# Side-chain replacements in a minibinder against THEM4

The starting design is a 73-residue minibinder that rests its second and third helices, and the short strand between them, against the acyl-coenzyme A thioesterase THEM4.

Starting design: NALADRVFERQRQKVLSGEVKVESEADFQALLREATREYFLNVLEGGDDLSQKDMIAIRADFKAQLAEFVRQQ

Target: MIREIENIFLDFPGYGCFACDPRNQLGLRLKFFADEEKGDVFTKFKPEEHLQGFPGILHGGIQCALIDEVAFWTMFDQFKKIALTTKLDMEFLRPVDASSELTIRGKVTEAKGRKVRVEVSILNNKNKVCTKSTVDYTITKKEMTYKIMGKERFTEKFQKYLED

In silico complex, binder last:
């Protein structure tokens, strides 16, 4: 069963994410889906020409943004806790066409204490893996999360996403 | 697994009390997600690790137990 993941940040004070806010006209405006049977998260994204690096080739920095966002929502759908990216490794295996639909897919592969590891792949429209990545998160403790994001933004609605 | 048993029992009680209703496949998947999340967070709070193999195994175990429980309702 495929489930669309709710973007709970739409009402979060100050939210305007480049990658996932549907109201950011300059952003990627991604939506995320969970495959309940496989236990992974994916998004589909068709790049436009303005996101190219070399002519016709999707910029590697845009690939990084896609990976980082899928990885976050993969971790968040599993644990429902605010976390920060602490490391992102990328391996570029195959050039990505800047005009063809992509699938970006992530799965949590390890968790230890407050550390969570997500593996992400970018697949082209022929389902070949073009880019692989490992993304590491730390679920921040409540006090640190407040220091980074501002305690005032965590109204009652958002308290459940804080790690004591 | 004592932790898994406690988590399963807690989810079972939510269904029996009417706090959670399981009337669709989507409801079942939500119950399964909640059970697995509760278990994972408790494992991590206790200082233990979770591998991909562990996460797959516990999800499969909860799926089987919750499916049997819901079938009996």
């Amino acid at each position: 069963m495929i489930r669309e993941i709710e973007n709970i940040f739409l009402d979060f004070p100050g939210y305007g994410c480049f990658a996932c806010d549907p109201r950011n006209q300059l952003g990627l405006r991604l939506k995320f889906f969970a495959d309940e049977e496989k236990g992974d998260v994916f998004t589909k994204f068709k790049p436009e020409e303005h996101l190219q690096g070399f002519p016709g080739i999707l910029h590697g920095g845009i690939q990084c943004a896609l990976i980082d966002e899928v990885a976050f929502w993969t971790m968040f759908d599993q644990f429902k806790k605010i976390a920060l990216t602490t490391k992102l490794d990328m391996e570029f295996l195959r050039p990505v066409d800047a005009s063809s639909e992509l699938t970006i897919r992530g799965k949590v592969t390890e968790a230890k204490g407050r550390k969570v590891r997500v593996e992400v792949s970018i697949l082209n429209n022929k389902n070949k893996v073009c880019t692989k990545s490992t993304v590491d998160y730390t679920i921040t403790k409540k006090e640190m999360t407040y220091k980074i994001m501002g305690k005032e933004r965590f109204t009652e609605k958002f308290q459940k996403y804080l790690e004591d | 697994n004592a932790l898994a048993d406690r988590v399963f029992e807690r989810q079972r009680q939510k269904v029996l009390s009417g706090e959670v209703k399981v009337e669709s496949e989507a409801d079942f998947q939500a119950l399964l997600r909640e059970a697995t999340r509760e278990y994972f967070l408790n494992v991590l709070e206790g200082g233990d690790d979770l591998s991909q193999k562990d996460m797959i195994a516990i999800r499969a175990d909860f799926k089987a137990q919750l499916a049997e429980f819901v079938r009996q309702q």

The binder's second helix runs from target Met1 and Glu36 across target Gln78 and Phe79, while binder Leu50 and Gln52 form backbone hydrogen bonds with a target strand at Ala111 and Thr109, respectively. All structures and effects of replacements are inferred from computation, not measured.

## Trial 1: serine in place of Asp49

Assume Ser49 is introduced. Is binding predicted to drop?

Result: No, it is predicted to rise sharply, and this variant becomes the running best. Aspartate forms a salt bridge with target Lys112, whereas serine only rests against it. Losing a salt bridge does not explain the gain.

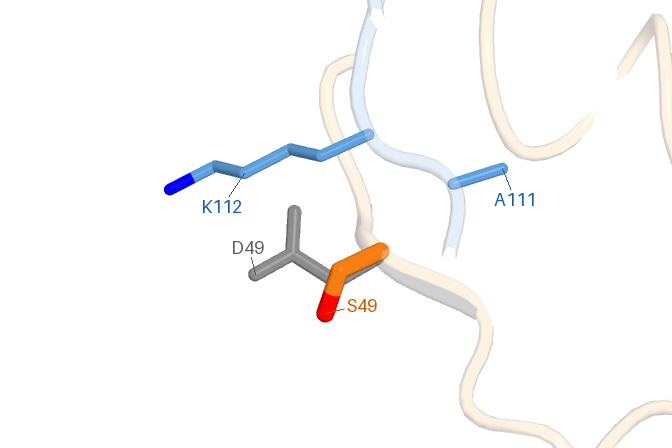
Serine (orange) in place of Asp49 (gray), with target Ala111 and Lys112 (blue). Each close-up shows one of several predicted models, with close polar atoms joined by dashes; only those that persist from model to model count as bonds in the text.

## Trial 2: serine in place of Lys53

Does Ser53 leave predicted binding unchanged?

Result: Yes, essentially, so the running best stands. Neither residue makes lasting contact with the target from this third-helix position.

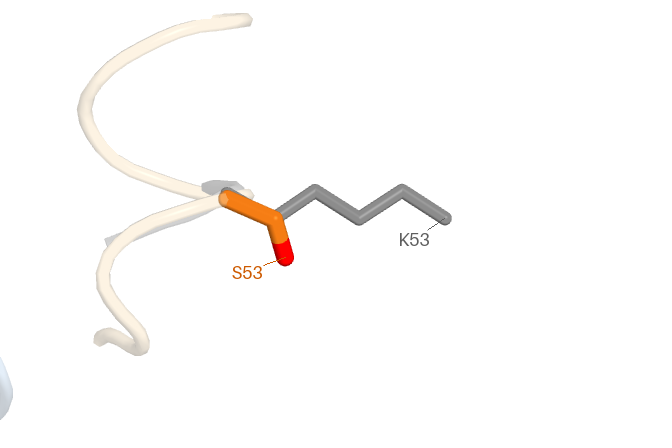
Serine in place of Lys53.

## Trial 3: tyrosine in place of Gln29

Is the Tyr29 variant an improvement over the running best?

Result: Yes, a predicted improvement, and it is carried forward. In the running best, glutamine only grazes target Glu36. Tyrosine lies against target Met1 and Glu36 and hydrogen-bonds to Glu37, while binder Ala26 also meets that methionine. A broad ring with a polar tip probably suits this partly nonpolar, partly acidic patch.

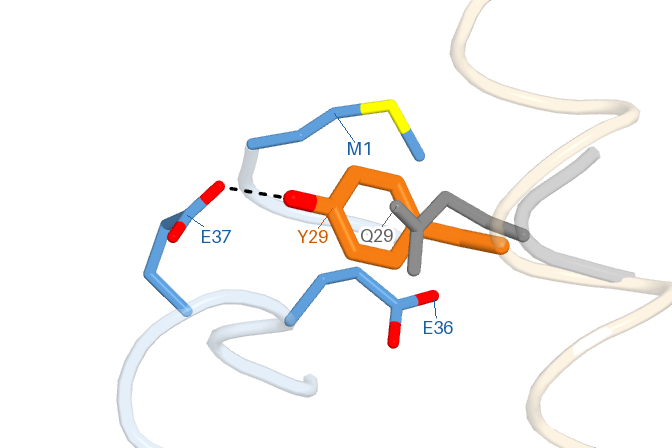
Tyrosine in place of Gln29, with target Met1, Glu36 and Glu37.

## Trial 4: aspartate in place of Ile56

Would ordering the Asp56 variant give you a better binder?

Result: No, an equivalent one is predicted, so Ile56 stays. Isoleucine has no regular partner, and aspartate gains a salt bridge with target Lys107 to no evident benefit.

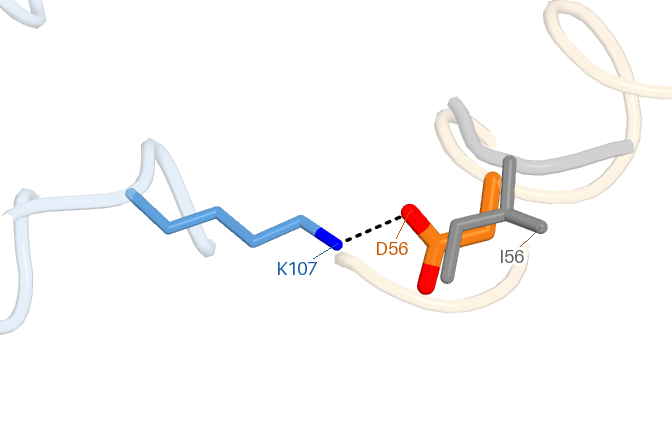
Aspartate in place of Ile56, with target Lys107.

## Trial 5: arginine in place of Tyr29

Assume Arg29 is introduced. Is binding predicted to drop?

Result: Yes, it is predicted to drop. Arginine still touches target Met1 and adds a salt bridge with Glu36, but loses the hydrogen bond to Glu37. Binder Ala26 and Met55 also lose some packing. Charge pairing apparently cannot make up for tyrosine's fit.

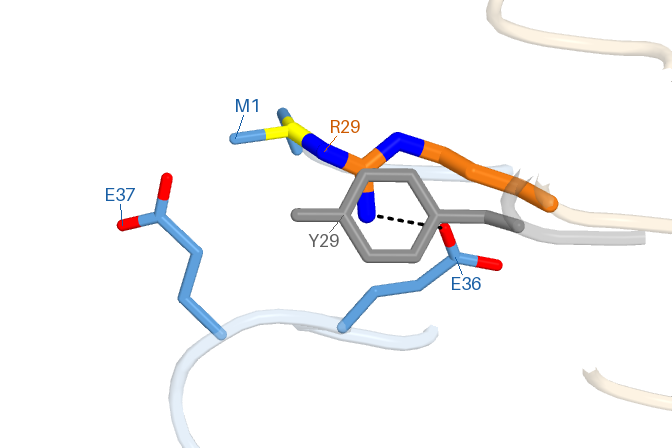
Arginine in place of Tyr29, with target Met1, Glu36 and Glu37.

## Trial 6: aspartate in place of Glu25

Does Asp25 leave predicted binding unchanged?

Result: Yes, roughly, and Glu25 remains. Glutamate touches target Met1 but sits near the like charge of target Glu37. The shorter aspartate does neither, so the effects may cancel.

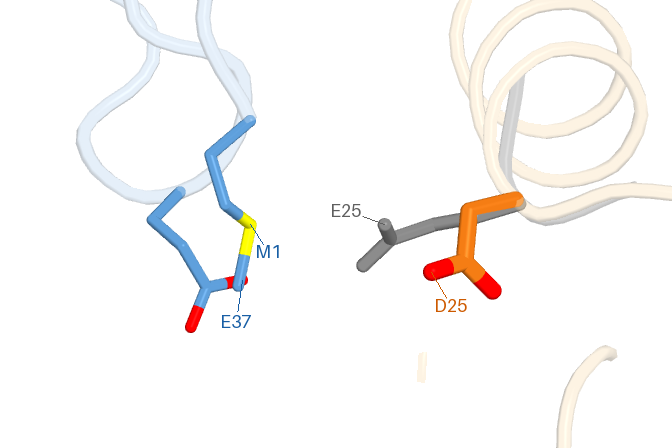
Aspartate in place of Glu25, with target Met1 and Glu37.

## Trial 7: lysine in place of Leu44

Is the Lys44 variant an improvement over the running best?

Result: No, it is a predicted step backward. Lysine keeps leucine's contacts with target Phe79, Ala111, Lys112 and Gly113, and adds hydrogen bonds to the Gly113 backbone. Partly burying a charge may cost more than those bonds return.

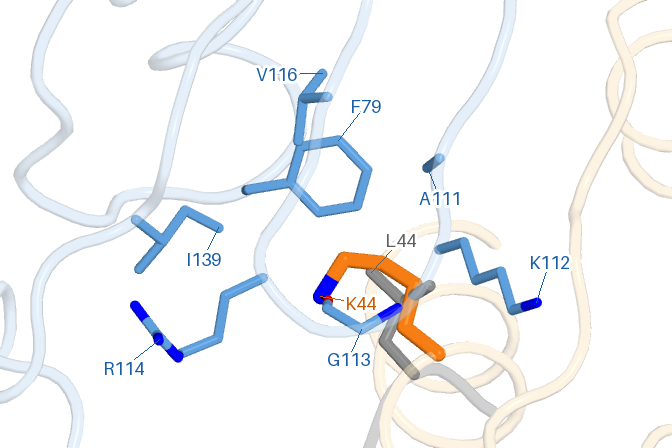
Lysine in place of Leu44, with target residues including Phe79, Ala111, Lys112 and Gly113.

## Trial 8: lysine in place of Tyr29

Would ordering the Lys29 variant give you a better binder?

Result: No, a far worse one is predicted. Of tyrosine's target partners, lysine keeps Met1 but loses Glu36 and Glu37, despite their opposite charge. As with arginine, shape seems to matter more than charge.

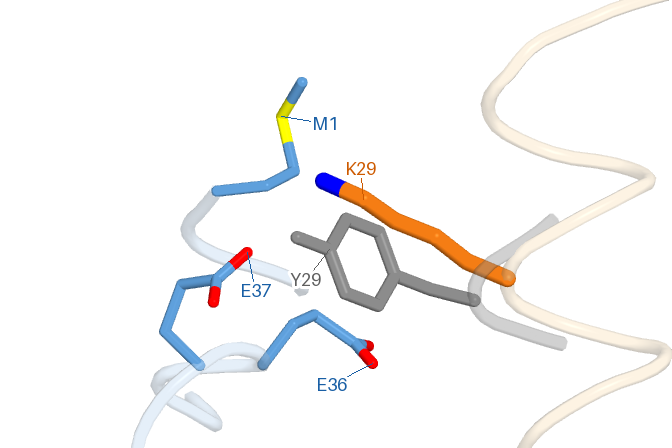
Lysine in place of Tyr29, with target Met1, Glu36 and Glu37.

## Trial 9: glutamate in place of Asn42

Assume Glu42 is introduced. Is binding predicted to drop?

Result: No, it is predicted to stay about level, and Asn42 is retained. Although this position lies on the second helix, neither side chain consistently reaches the target.

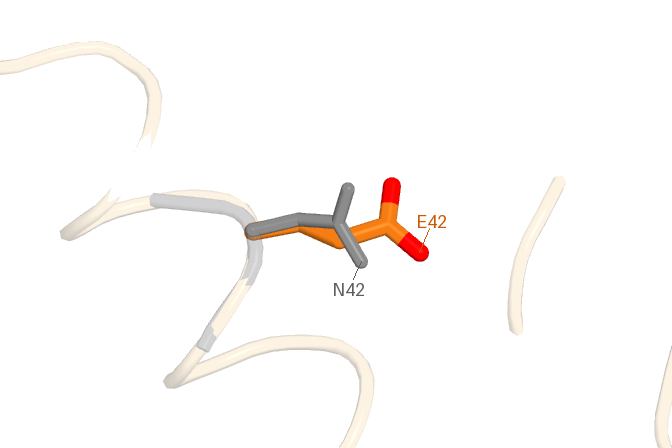
Glutamate in place of Asn42.

## Trial 10: aspartate in place of Leu50

Does Asp50 leave binding unchanged?

Result: No, predicted binding falls steeply. Leucine's backbone hydrogen bond to target Ala111 is lost and the binder shifts. Binder Lys53 takes over that bond, while binder Arg37 loses its bonds to target Asp77 and Gln78. Leucine may help hold the short strand in position.

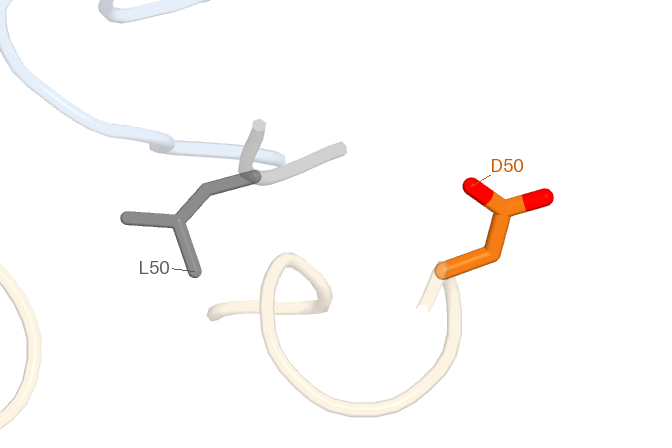
Aspartate in place of Leu50, with the old binder laid onto the new pose.

## Trial 11: arginine in place of Leu50

Is the Arg50 variant an improvement over the running best?

Result: No, it is a large predicted step backward. Leucine pairs with target Ala111, but this variant cannot be placed reliably, so its contacts are unknown. With both charges faring badly, the position probably needs a nonpolar side chain.

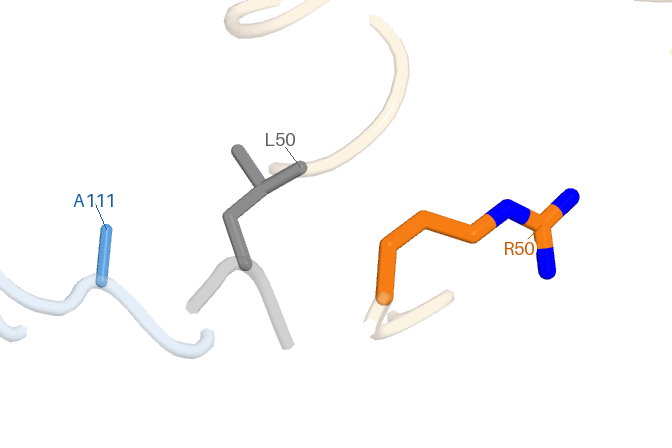
Arginine in place of Leu50, laid onto the earlier pose, with target Ala111.

## Trial 12: isoleucine in place of Arg37

Would ordering the Ile37 variant give you a better binder?

Result: No, a comparable one is expected, so Arg37 stays. Isoleucine keeps the packing against target Phe79 and Lys80 but gives up hydrogen bonds to the Asp77 and Gln78 backbone. Removing a positive charge near that lysine may compensate.

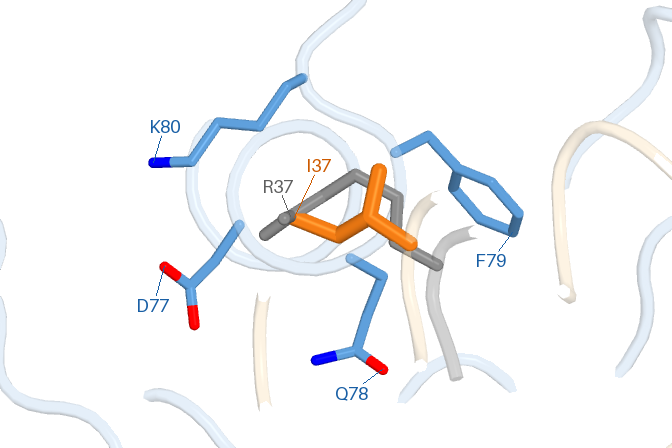
Isoleucine in place of Arg37, with target Asp77 through Lys80.

## Trial 13: threonine in place of Leu44

Assume Thr44 is introduced. Is binding predicted to drop?

Result: Yes, a drop is predicted. Threonine still meets target Ala111 through Gly113 and gains a backbone hydrogen bond with the glycine, but no longer reaches target Phe79. That lost nonpolar contact is a likely cause.

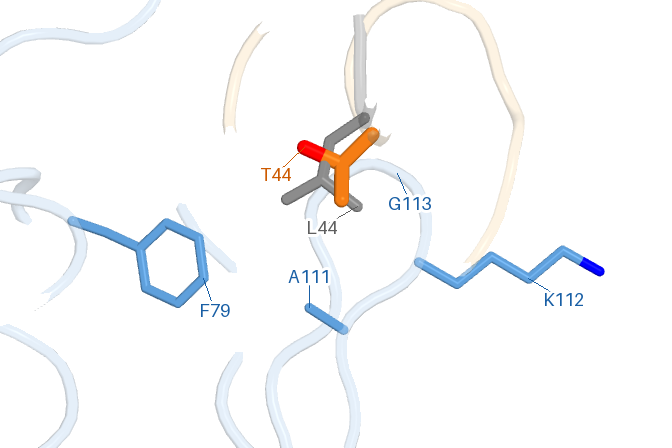
Threonine in place of Leu44, with target Phe79 and Ala111 through Gly113.

## Trial 14: valine in place of Leu44

Does Val44 leave binding unchanged?

Result: No, computed binding goes down sharply. Valine also misses target Phe79, and it lacks threonine's added hydrogen bond. Together with lysine, these variants suggest that the site needs both reach and nonpolar character.

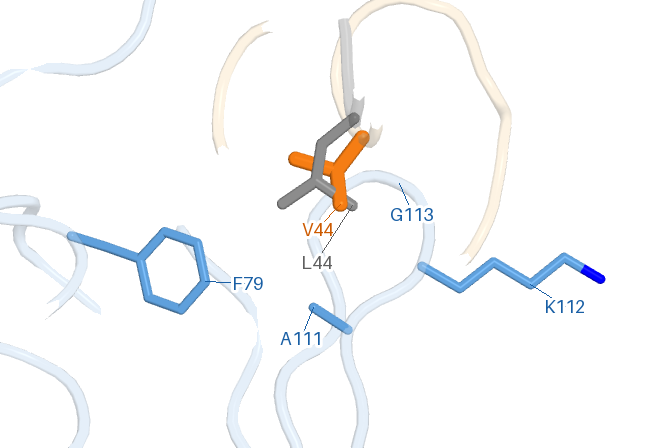
Valine in place of Leu44, with target Phe79 and Ala111 through Gly113.

## Trial 15: aspartate in place of Arg33

Is the Asp33 variant an improvement over the running best?

Result: No, it is predicted to bind worse. Arginine forms a salt bridge with target Glu36 and lies against target Arg3 despite their like charges. Aspartate reverses this, pairing with the arginine and sitting near the glutamate. Lost packing and repulsion between the acids may outweigh the new pairing.

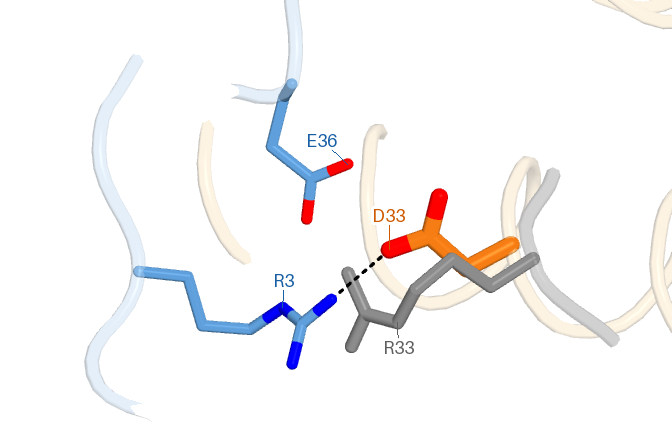
Aspartate in place of Arg33, with target Arg3 and Glu36.

## Trial 16: asparagine in place of Leu41

Would ordering the Asn41 variant give you a better binder?

Result: No, a worse one is predicted. Leucine presses against target Phe79 from the second helix, while polar asparagine only brushes it. The ring again appears to favor nonpolar neighbors.

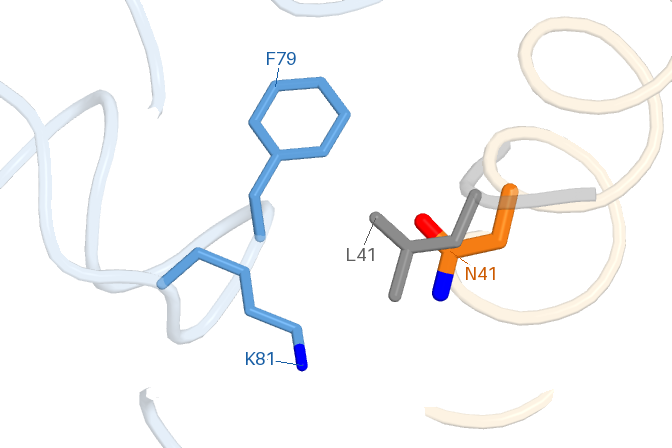
Asparagine in place of Leu41, with target Phe79 and Lys81.

## Trial 17: arginine in place of Glu45

Assume Arg45 is introduced. Is binding predicted to drop?

Result: No, it is predicted to rise, making this the running best. Glutamate, late in the second helix, has no stable partner. Arginine forms a salt bridge with target Glu163, and binder Leu41 gains contact with target Lys81. These gains seem to outweigh arginine's nearness to that lysine's charge.

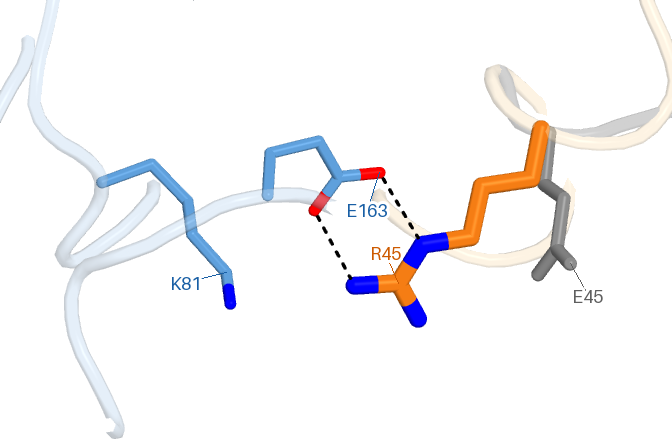
Arginine in place of Glu45, with target Lys81 and Glu163.

## Trial 18: alanine in place of Thr36

Does Ala36 leave predicted binding unchanged?

Result: Yes, more or less, so the running best keeps Thr36. Alanine loses only a glancing contact with target Gln78, which probably contributes little.

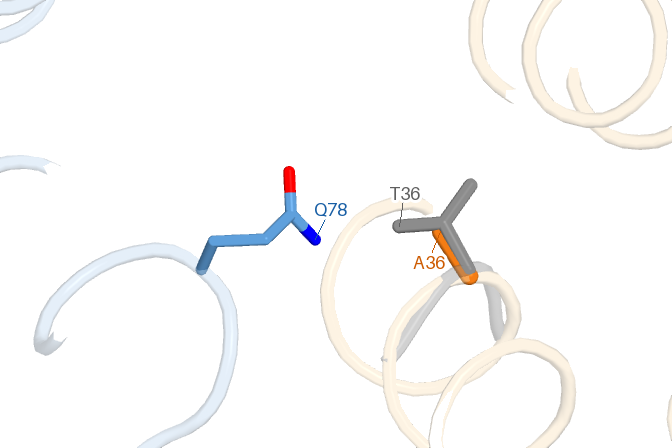
Alanine in place of Thr36, with target Gln78.

## What this target wants from a binder

The overall best design combines Tyr29, Arg45 and Ser49, and is predicted to bind far better than the start, with a confidently modelled interface.

Final design: NALADRVFERQRQKVLSGEVKVESEADFYALLREATREYFLNVLRGGDSLSQKDMIAIRADFKAQLAEFVRQQ

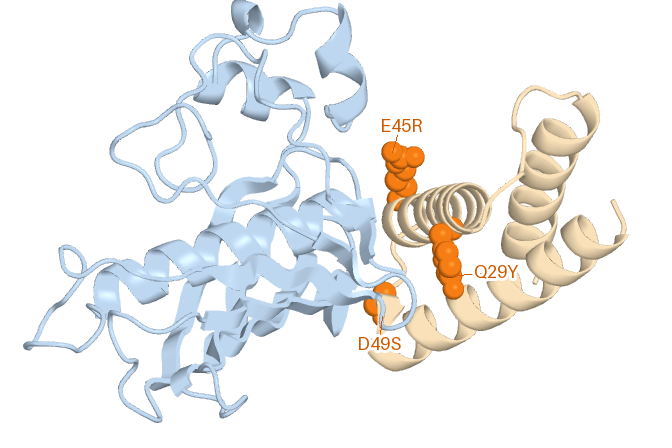
The final complex, with the target pale blue, the binder pale orange and the replaced side chains as orange spheres.

The predictions favor leucine at binder positions 41 and 44 against target Phe79, and at 50, where the backbone pairs with target Ala111. They prefer tyrosine at 29 across target Met1, Glu36 and Glu37, small neutral serine over aspartate at 49, and arginine at 33 and 45 to reach target Glu36 and Glu163. Binder positions 25, 36, 37, 42, 53 and 56 each tolerate the one replacement tried.

The predictions argue against a charge at binder position 50, a positive side chain at 29, aspartate at 33, and shorter or polar residues at 41 and 44. They also caution against trading good packing for an extra salt bridge or hydrogen bond.